# Fitting a helical minibinder to a loop and its neighboring helix

How do you grip a surface that is partly greasy, partly charged and partly bare backbone? Our site puts methionine, leucine, proline and valine in a loop, with arginines and acidic residues close by. A binder has to cover the nonpolar parts while compensating each polar group for the water it displaces.

The target is a bacterial bifunctional deaminase-reductase C-terminal domain-containing protein: MKVILVGATTICGRISPAGYGSLLDRRRLEETRDNTGASIMGANTLRTENPEMRGTNGTLAPNRIRAIISRSGMLPVTGKKLFEHAPKPLVFTGEDSISALQERLKGKARVLSLPEGPHGLSLQAALDVFAGRGVESVLIEGGAHLNYTALAEGVVDEILLTIMPFVSGKHGSPAFADGLKNLGDPFLELELLSSEPVSTGELFLHYRIKKME

We start from this 65-residue minibinder: MRLSDDELAAALARQLMQTARRHGLSPEDAYRRLNGDFDQLRRQGKITFEIIDAAQEIYLREFDQ

Modelled complex:
């Protein structure tokens, strides 16, 4: 299972609202979806961005899994485009939320429970579900808490990062990854595989997670 | 007098916020604590899924401020 974490941040490392990336950045995301078997994102990203997780040319590939993870089951359903089109998305939640969420999402999504891990729901368990369905690569599409959990569990192989030519500076806005402690000792180290400055003023970065040796 | 859907959503949001503040919980952990109670009210016909969705929006907007 190859796990790719994708995100876009300001120069100050803050995740910005949807619509601030260029068409070129959007195309990069859509092509990455085309080349991966599943996407997973957190409930806050669903709430703020109302995504459909489409590939290039508006494609919803029938075999591609579109997934949401929400430990609490606190996710929006009304008016969310993700639930309006086939194939139905997959929603992961905790055991104490699954019955209510299955009832809410009847006919709109398949809901599965995951066990608790050290940082919330076990993301490895989510990846095992994808593997059992023949998925060989997974795209993690944020937000900050899911990114932190994925990195902390050691399941991420690569990071596709876009640095946008903006500065947020707003105290308390979500960072690329947010958690309670550092992800390494003291930091999780990355290897830069490529960098590409583009005409929009964005910088496209490709990192690999270094093995702890 | 019965509360409107908007008034019910606001009441649920206040309960969530009070629970979060009282126990020092994240927005998600406070929701997780109250989720069973909300589901029971829904099963009793006292609130709907649409009211719960509206309450979440109010709650998260106020928590973000």
């Amino acid at each position: 299972m190859k796990v790719i974490l994708v995100g876009a941040t300001t120069i100050c490392g803050r995740i910005s609202p949807a619509g601030y990336g260029s068409l070129l950045d959007r195309r990069r995301l859509e092509e990455t979806r085309d080349n991966t078997g599943a996407s997973i994102m957190g409930a806050n990203t669903l709430r703020t961005e109302n995504p459909e997780m489409r590939g290039t040319n508006g494609t919803l590939a029938p075999n591609r899994i579109r997934a949401i993870i929400s430990r609490s089951g606190m996710l929006p359903v009304t008016g969310k485009k993700l639930f309006e089109h086939a194939p139905k998305p997959l929603v992961f939640t905790g055991e104490d939320s699954i019955s209510a969420l299955q009832e809410r999402l009847k006919g709109k999504a398949r809901v599965l429970s995951l066990p608790e891990g050290p940082h919330g729901l076990s993301l490895q368990a989510a990846l095992d579900v994808f593997a059992g369905r023949g998925v060989e690569s997974v795209l993690i599409e944020g937000g900050a808490h899911l990114n932190y959990t994925a990195l902390a569990e050691g399941v991420v192989d690569e990071i596709l990062l876009t640095i946008m030519p903006f500065v947020s500076g707003k105290h308390g806005s979500p960072a690329f990854a947010d958690g309670l402690k550092n992800l390494g000792d003291p930091f999780l180290e990355l290897e830069l595989l490529s960098s590409e400055p583009v005409s929009t003023g964005e910088l496209f970065l490709h990192y690999r997670i270094k093995k702890m040796e | 007098m019965r509360l409107s859907d908007d008034e019910l959503a606001a009441a649920l949001a206040r309960q969530l916020m009070q629970t979060a503040r009282r126990h020092g919980l994240s927005p998600e952990d406070a929701y997780r604590r109250l989720n069973g109670d909300f589901d029971q009210l829904r099963r009793q016909g006292k609130i709907t899924f649409e009211i719960i969705d509206a309450a979440q929006e109010i709650y998260l907007r106020e928590f973000d401020q």

Nothing here is measured, since both the structures and the effects on binding are computed. Each mutant is made from the best design so far, the incumbent, and compared with it.

## Q56Y/E57K

We begin in binder helix 3 with Q56Y/E57K, and predicted affinity is lower. An amide becomes an aromatic ring and the charge next door is reversed. Neither the starting design nor this mutant can be placed reliably on the target, so we have no contacts to explain the loss.

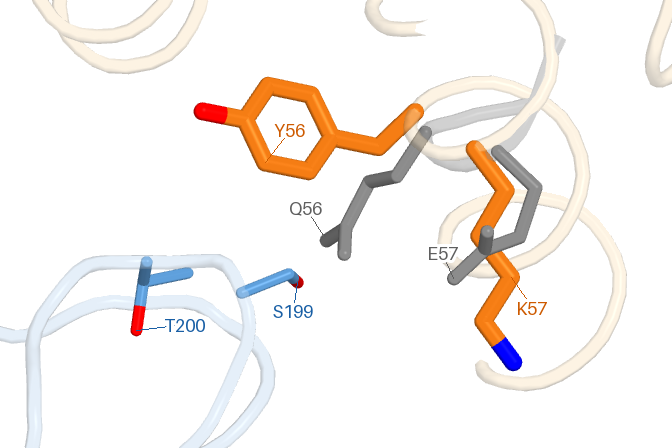
Q56Y/E57K is shown with the old binder laid onto the new pose, old side chains in gray, new ones in orange, and target S199 and T200 in blue. Here and below, any dashes link polar atoms that lie close in one sampled model; some don't hold up in repeat predictions, and the text doesn't count them.

## Q56E

Q56E is predicted to bind more weakly than the starting design. Glutamate keeps roughly the shape of glutamine and adds a negative charge, but the binding geometry remains uncertain, and we cannot say what that charge meets.

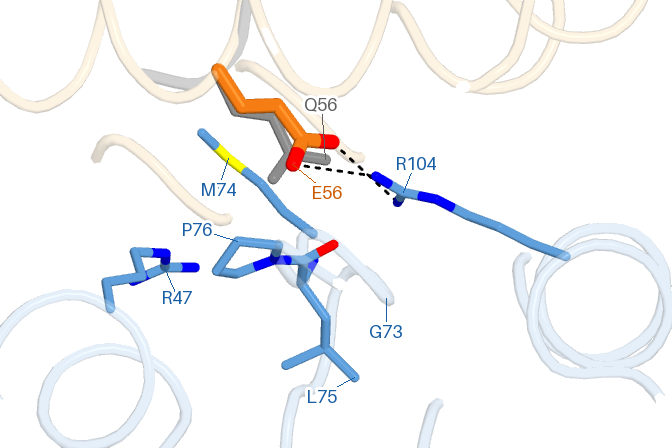
Q56E is shown with target R47, M74, L75 and P76.

## Q56M

Q56M is predicted to be tolerated. Trading the polar amide for a flexible, nonpolar side chain still gives no dependable placement, and the starting design remains the incumbent.

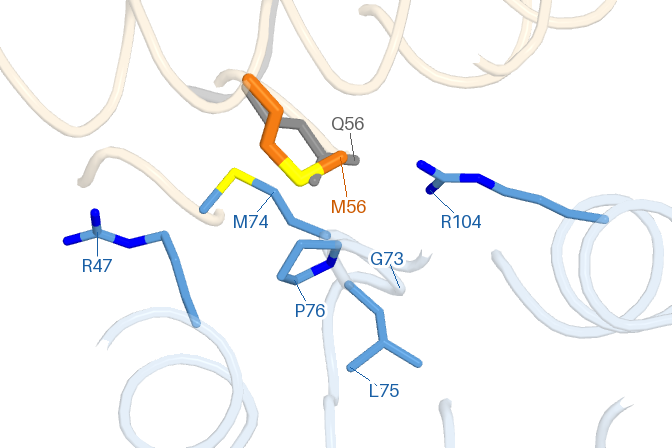
Q56M appears with target R47, M74, L75 and P76.

## F49H

Nearer the start of helix 3, F49H is expected to hurt. Histidine offers a smaller, more polar ring than phenylalanine, but neither version docks convincingly, so the cause stays open.

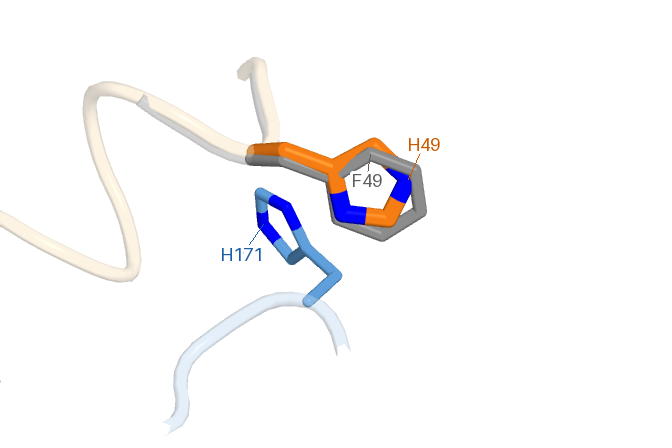
F49H is shown with target H171, the old binder laid onto the new pose.

## R32A/F49D

Now we pair R32A in helix 2 with F49D in helix 3, and predicted affinity is much higher. The binder acquires a well-defined position. Its A32 rests against target S72, while its D49 touches target V77 and holds target R104 through a salt bridge and a backbone hydrogen bond.

Removing a long, positive side chain may let helix 2 approach an arginine-bearing surface, and aspartate supplies a complementary charge. The changes arrive together, so we cannot divide the credit. This mutant becomes the incumbent.

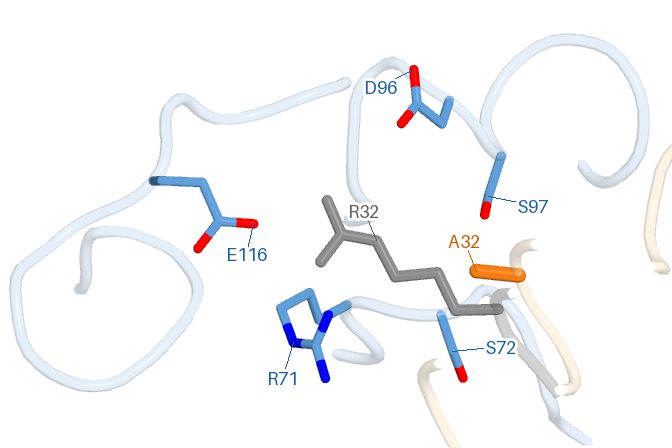
R32A is shown with target R71, S72, D96 and S97.

## A32N/D49Y

At the same two positions, A32N/D49Y is predicted to be severely damaging. The defined binding mode disappears, and with it the contacts to target S72, V77 and R104. Both side chains grow and a negative charge goes, so crowding, the missing salt bridge or both could be responsible. We keep A32 and D49.

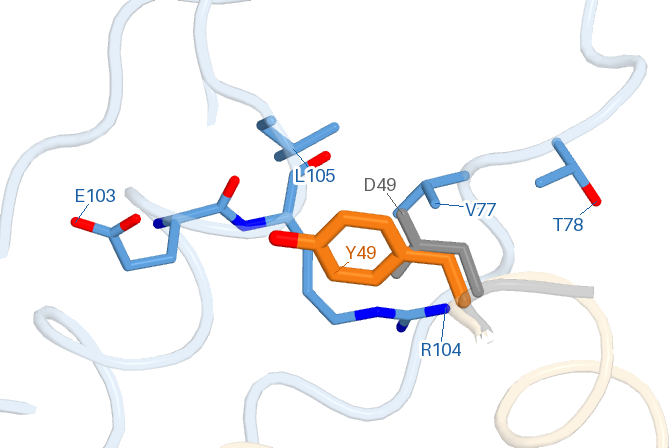
D49Y is shown with target V77, T78 and R104, the mutant laid onto the earlier design's pose.

## Y31W

With Y31W in helix 2, predicted affinity decreases. Tyrosine lies against target G73 and M74. Tryptophan keeps those contacts and also reaches target S72, hydrogen bonding to its backbone.

But look across to helix 3: binder D49 loses its backbone hydrogen bond to target R104, and binder Q56 no longer nestles against target L75. The larger ring may buy its local gains by shifting the rest of the binder. Tyrosine stays.

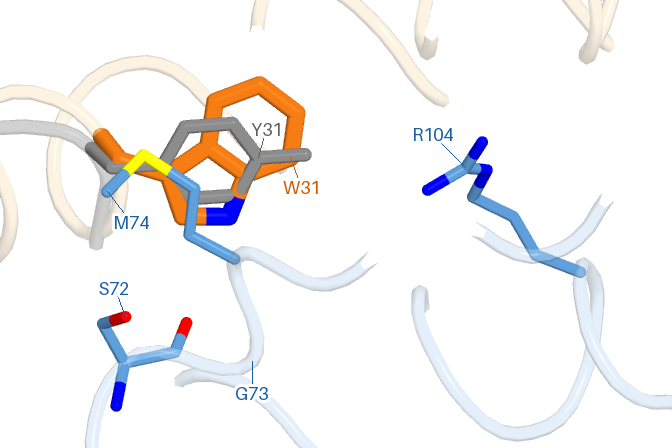
Y31W appears with target S72, G73, M74 and R104.

## D39V

Further along helix 2, D39V is predicted to be advantageous. Aspartate touches only A100 on the target helix, whereas valine contacts A100, E103 and R104, although binder R43 gives up its packing against target E103.

Remember that glutamate and arginine have hydrocarbon stems beneath their charged tips. Valine plausibly suits those stems, and the change also removes a negative charge near target E103. We carry V39 forward in the new incumbent.

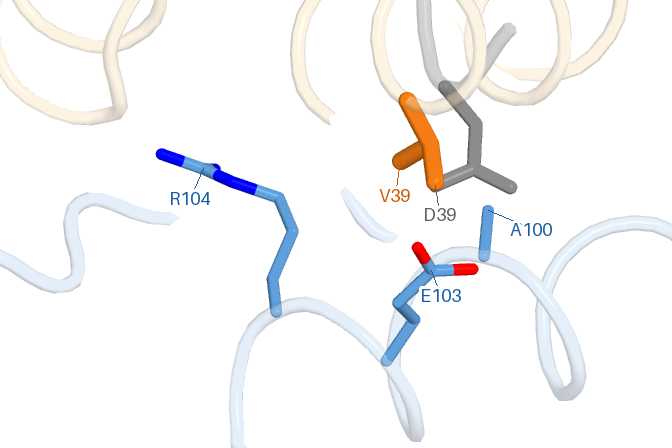
D39V is shown with target A100, E103 and R104.

## Y31W/N35L

Combining Y31W and N35L in helix 2 leaves predicted affinity about the same. Where tyrosine covers target G73 and M74, tryptophan covers S72 and M74 and hydrogen bonds to the G73 backbone. Leucine, like asparagine, meets target A100.

Elsewhere, binder E28 reaches target M74, and binder R42 gains hydrogen bonds to the backbone of target E103 and R104. In exchange, binder V39 loses target R104, and binder D49 loses its contact with target V77 and its backbone hydrogen bond to R104. Gains and losses seem to cancel, and the incumbent stands.

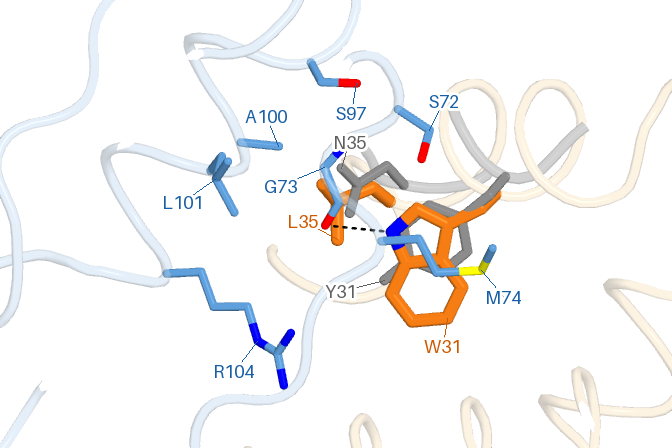
Y31W/N35L is shown with target S72, G73, M74 and A100.

## E28Y/A32Y

E28Y/A32Y puts two tyrosines on helix 2 and is predicted to bind far more weakly. Both original residues touch target S72. In the mutant, Y28 meets target M74 and hydrogen bonds to target N44, while Y32 contacts target S72, D96 and S97 and hydrogen bonds to D96.

These contacts sound attractive and do not explain the result. Accommodating the rings may carry a cost in strain or lost hydration, but that is conjecture. Neither change is kept.

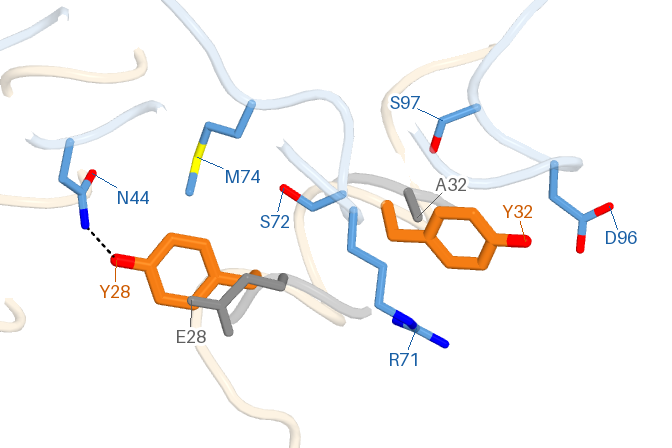
E28Y/A32Y appears with target N44, S72, M74, D96 and S97.

## D49A/I52D

D49A/I52D moves an aspartate one turn along helix 3, and predicted affinity decreases sharply. A49 only grazes target T78, giving up the hold that D49 has on target V77 and R104. D52 forms a salt bridge to R104 in place of isoleucine's nonpolar contact.

Binder E28 gains target M74, but binder V39 slips off target E103 and R104, and binder Q56 loses its packing with target L75. A salt bridge from a new position apparently cannot replace the original arrangement, which we retain.

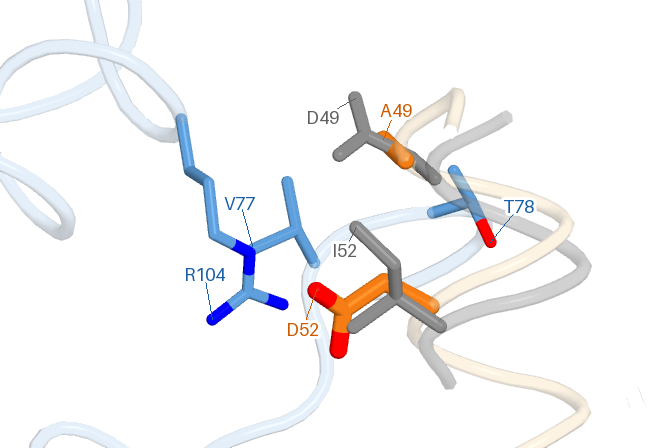
D49A/I52D is shown with target V77, T78 and R104.

## R42W

Back in helix 2, R42W is predicted to be damaging. Binder R42 sits close to target R104, positive beside positive, and tryptophan replaces that pairing with packing against target E103 and R104. However, binder D49 loses its backbone hydrogen bond to R104. Perhaps the bulky ring disturbs this neighborhood more than the like charge does. We keep the arginine.

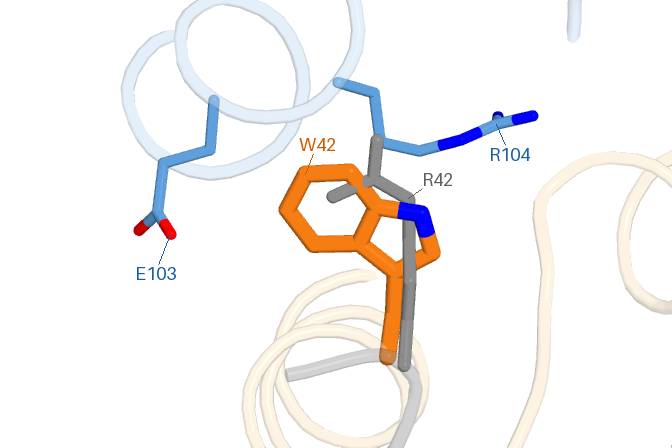
R42W appears with target E103 and R104.

## E28Y/D49Y

For E28Y/D49Y, with changes in helices 2 and 3, predicted affinity is much lower. In the incumbent, E28 touches target S72 and D49 engages target V77 and R104; the mutant has no trustworthy placement at all. This fits a need for aspartate at position 49, though another acid disappears at the same time. Both acids stay.

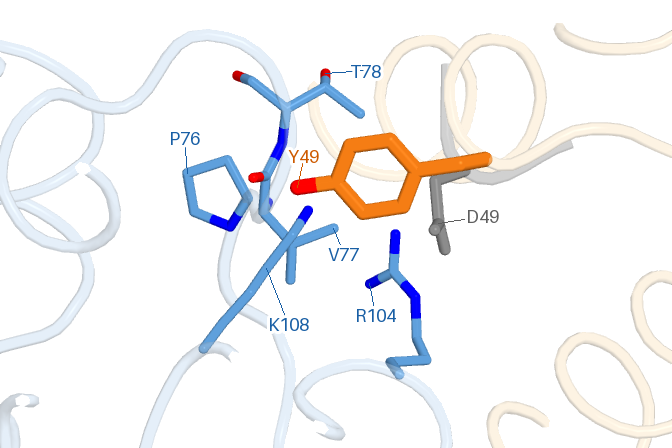
D49Y is shown with target V77, T78, R104 and K108, the mutant laid onto the earlier design's pose.

## D53L

The single change D53L in helix 3 is expected to hurt badly. Consider what this aspartate does on the target: it lies against P76, hydrogen bonds to the backbone of V77 and T78 and to the T78 side chain, and forms a salt bridge with R104.

Leucine has a similar branched shape but can make none of those polar bonds, and the mutant no longer settles into a clear position. We infer that D53 is an anchor linking the target's loop and helix, and it remains in place.

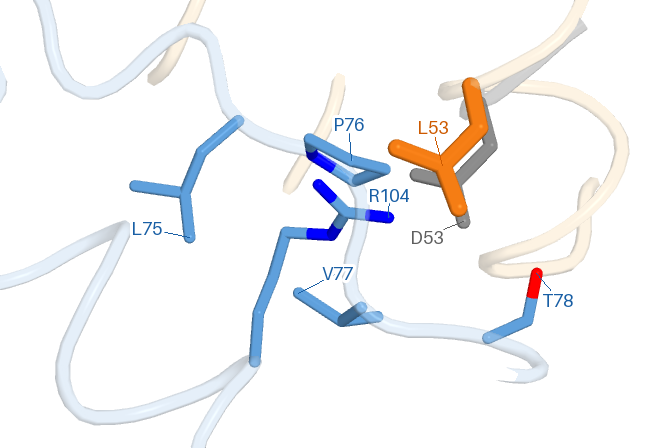
D53L is shown with target P76, V77, T78 and R104, the mutant laid onto the earlier design's pose.

## N35L

On its own, N35L in helix 2 is predicted to be tolerated. Leucine keeps asparagine's contact with target A100 and extends to L101. Binder R42 gains hydrogen bonds to the backbone of target E103 and R104. Binder D49 gains a salt bridge to target K108, but loses target V77 and its backbone hydrogen bond to R104. It looks like an even trade, so the incumbent is unchanged.

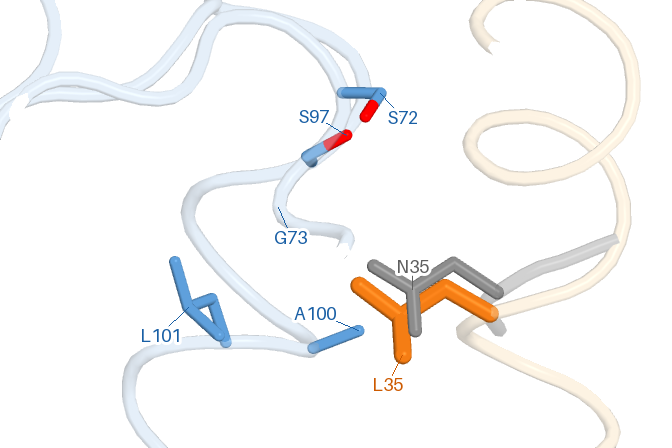
N35L appears with target S97, A100 and L101.

## I52Y/Q56Y

In helix 3, I52Y/Q56Y is predicted to bind much more weakly. The incumbent's I52 leans on target R104, and its Q56 fits against target M74 and L75 while hydrogen bonding to target R47 and the L75 backbone. With the tyrosines, the binding mode becomes uncertain. The rings may be too large here, although we cannot tell which matters more, and we keep neither.

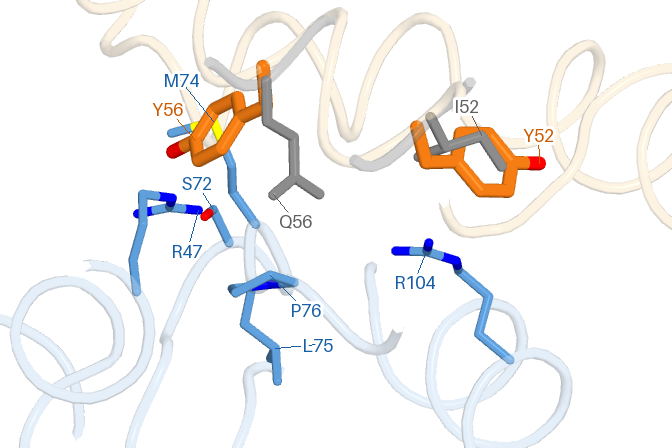
I52Y/Q56Y is shown with target R47, M74, L75 and R104, the mutant laid onto the earlier design's pose.

## I52E

With I52E in helix 3, predicted affinity is lower. Glutamate preserves isoleucine's contact with target R104 and adds a salt bridge to it. Binder Y31 also gains target S72, and binder R42 pairs with target E103.

Yet binder V39 loses target E103 and R104, just as it does in the mutant containing D52. An acid at position 52 may draw R104 away from a more favorable nonpolar arrangement. Isoleucine stays.

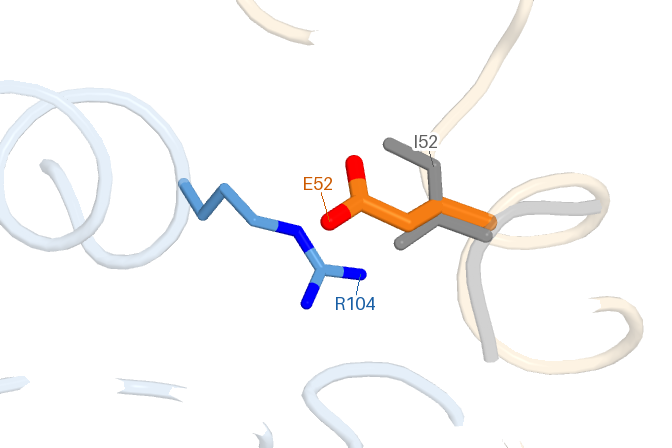
I52E is shown with target R104.

## R32A/D39V/F49D

The best design overall carries R32A/D39V/F49D. Its predicted affinity is much higher than that of the starting design, and its interface is modelled with confidence.

Here is its sequence: MRLSDDELAAALARQLMQTARRHGLSPEDAYARLNGDFVQLRRQGKITDEIIDAAQEIYLREFDQ

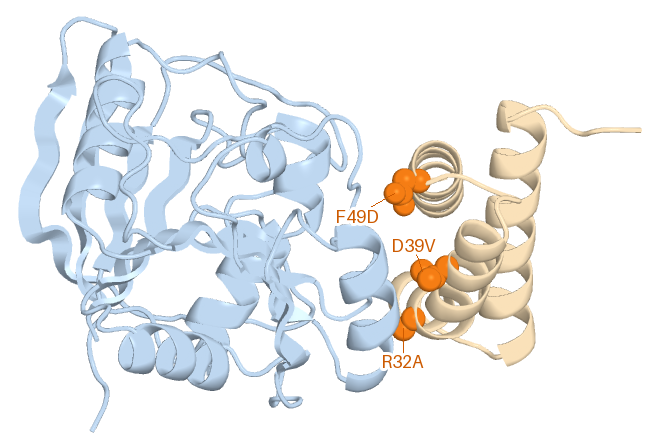
The whole final complex is shown with the target in pale blue, the binder in pale orange, and the side chains changed by R32A/D39V/F49D as orange spheres.

So what does this target want? The predictions favor surrounding target R104 with both charge and nonpolar surface: aspartates at binder positions 49 and 53, with valine at 39 and isoleucine at 52. The case for D53, which also bonds to the target loop, rests on a single change. The case for D49, and for a small residue at 32, rests on paired changes.

Along the target loop, the favored binder covers M74 with its Y31, Y59 and L60, and uses the amide of its Q56 to reach target R47 and the L75 backbone. Binder D29 and R43 add salt bridges to target R71 and E103, respectively, though no mutant tests them. Binder position 35 accepts either asparagine or leucine.

The predictions argue against removing the anchoring aspartates, placing an acid at 39 or 52, or introducing tyrosine pairs at 28 and 32 or at 52 and 56. Tryptophan at 31 or 42 brings no predicted benefit. Above all, they favor preserving the fit of both binder helices, because a new contact in one place can cost more somewhere else.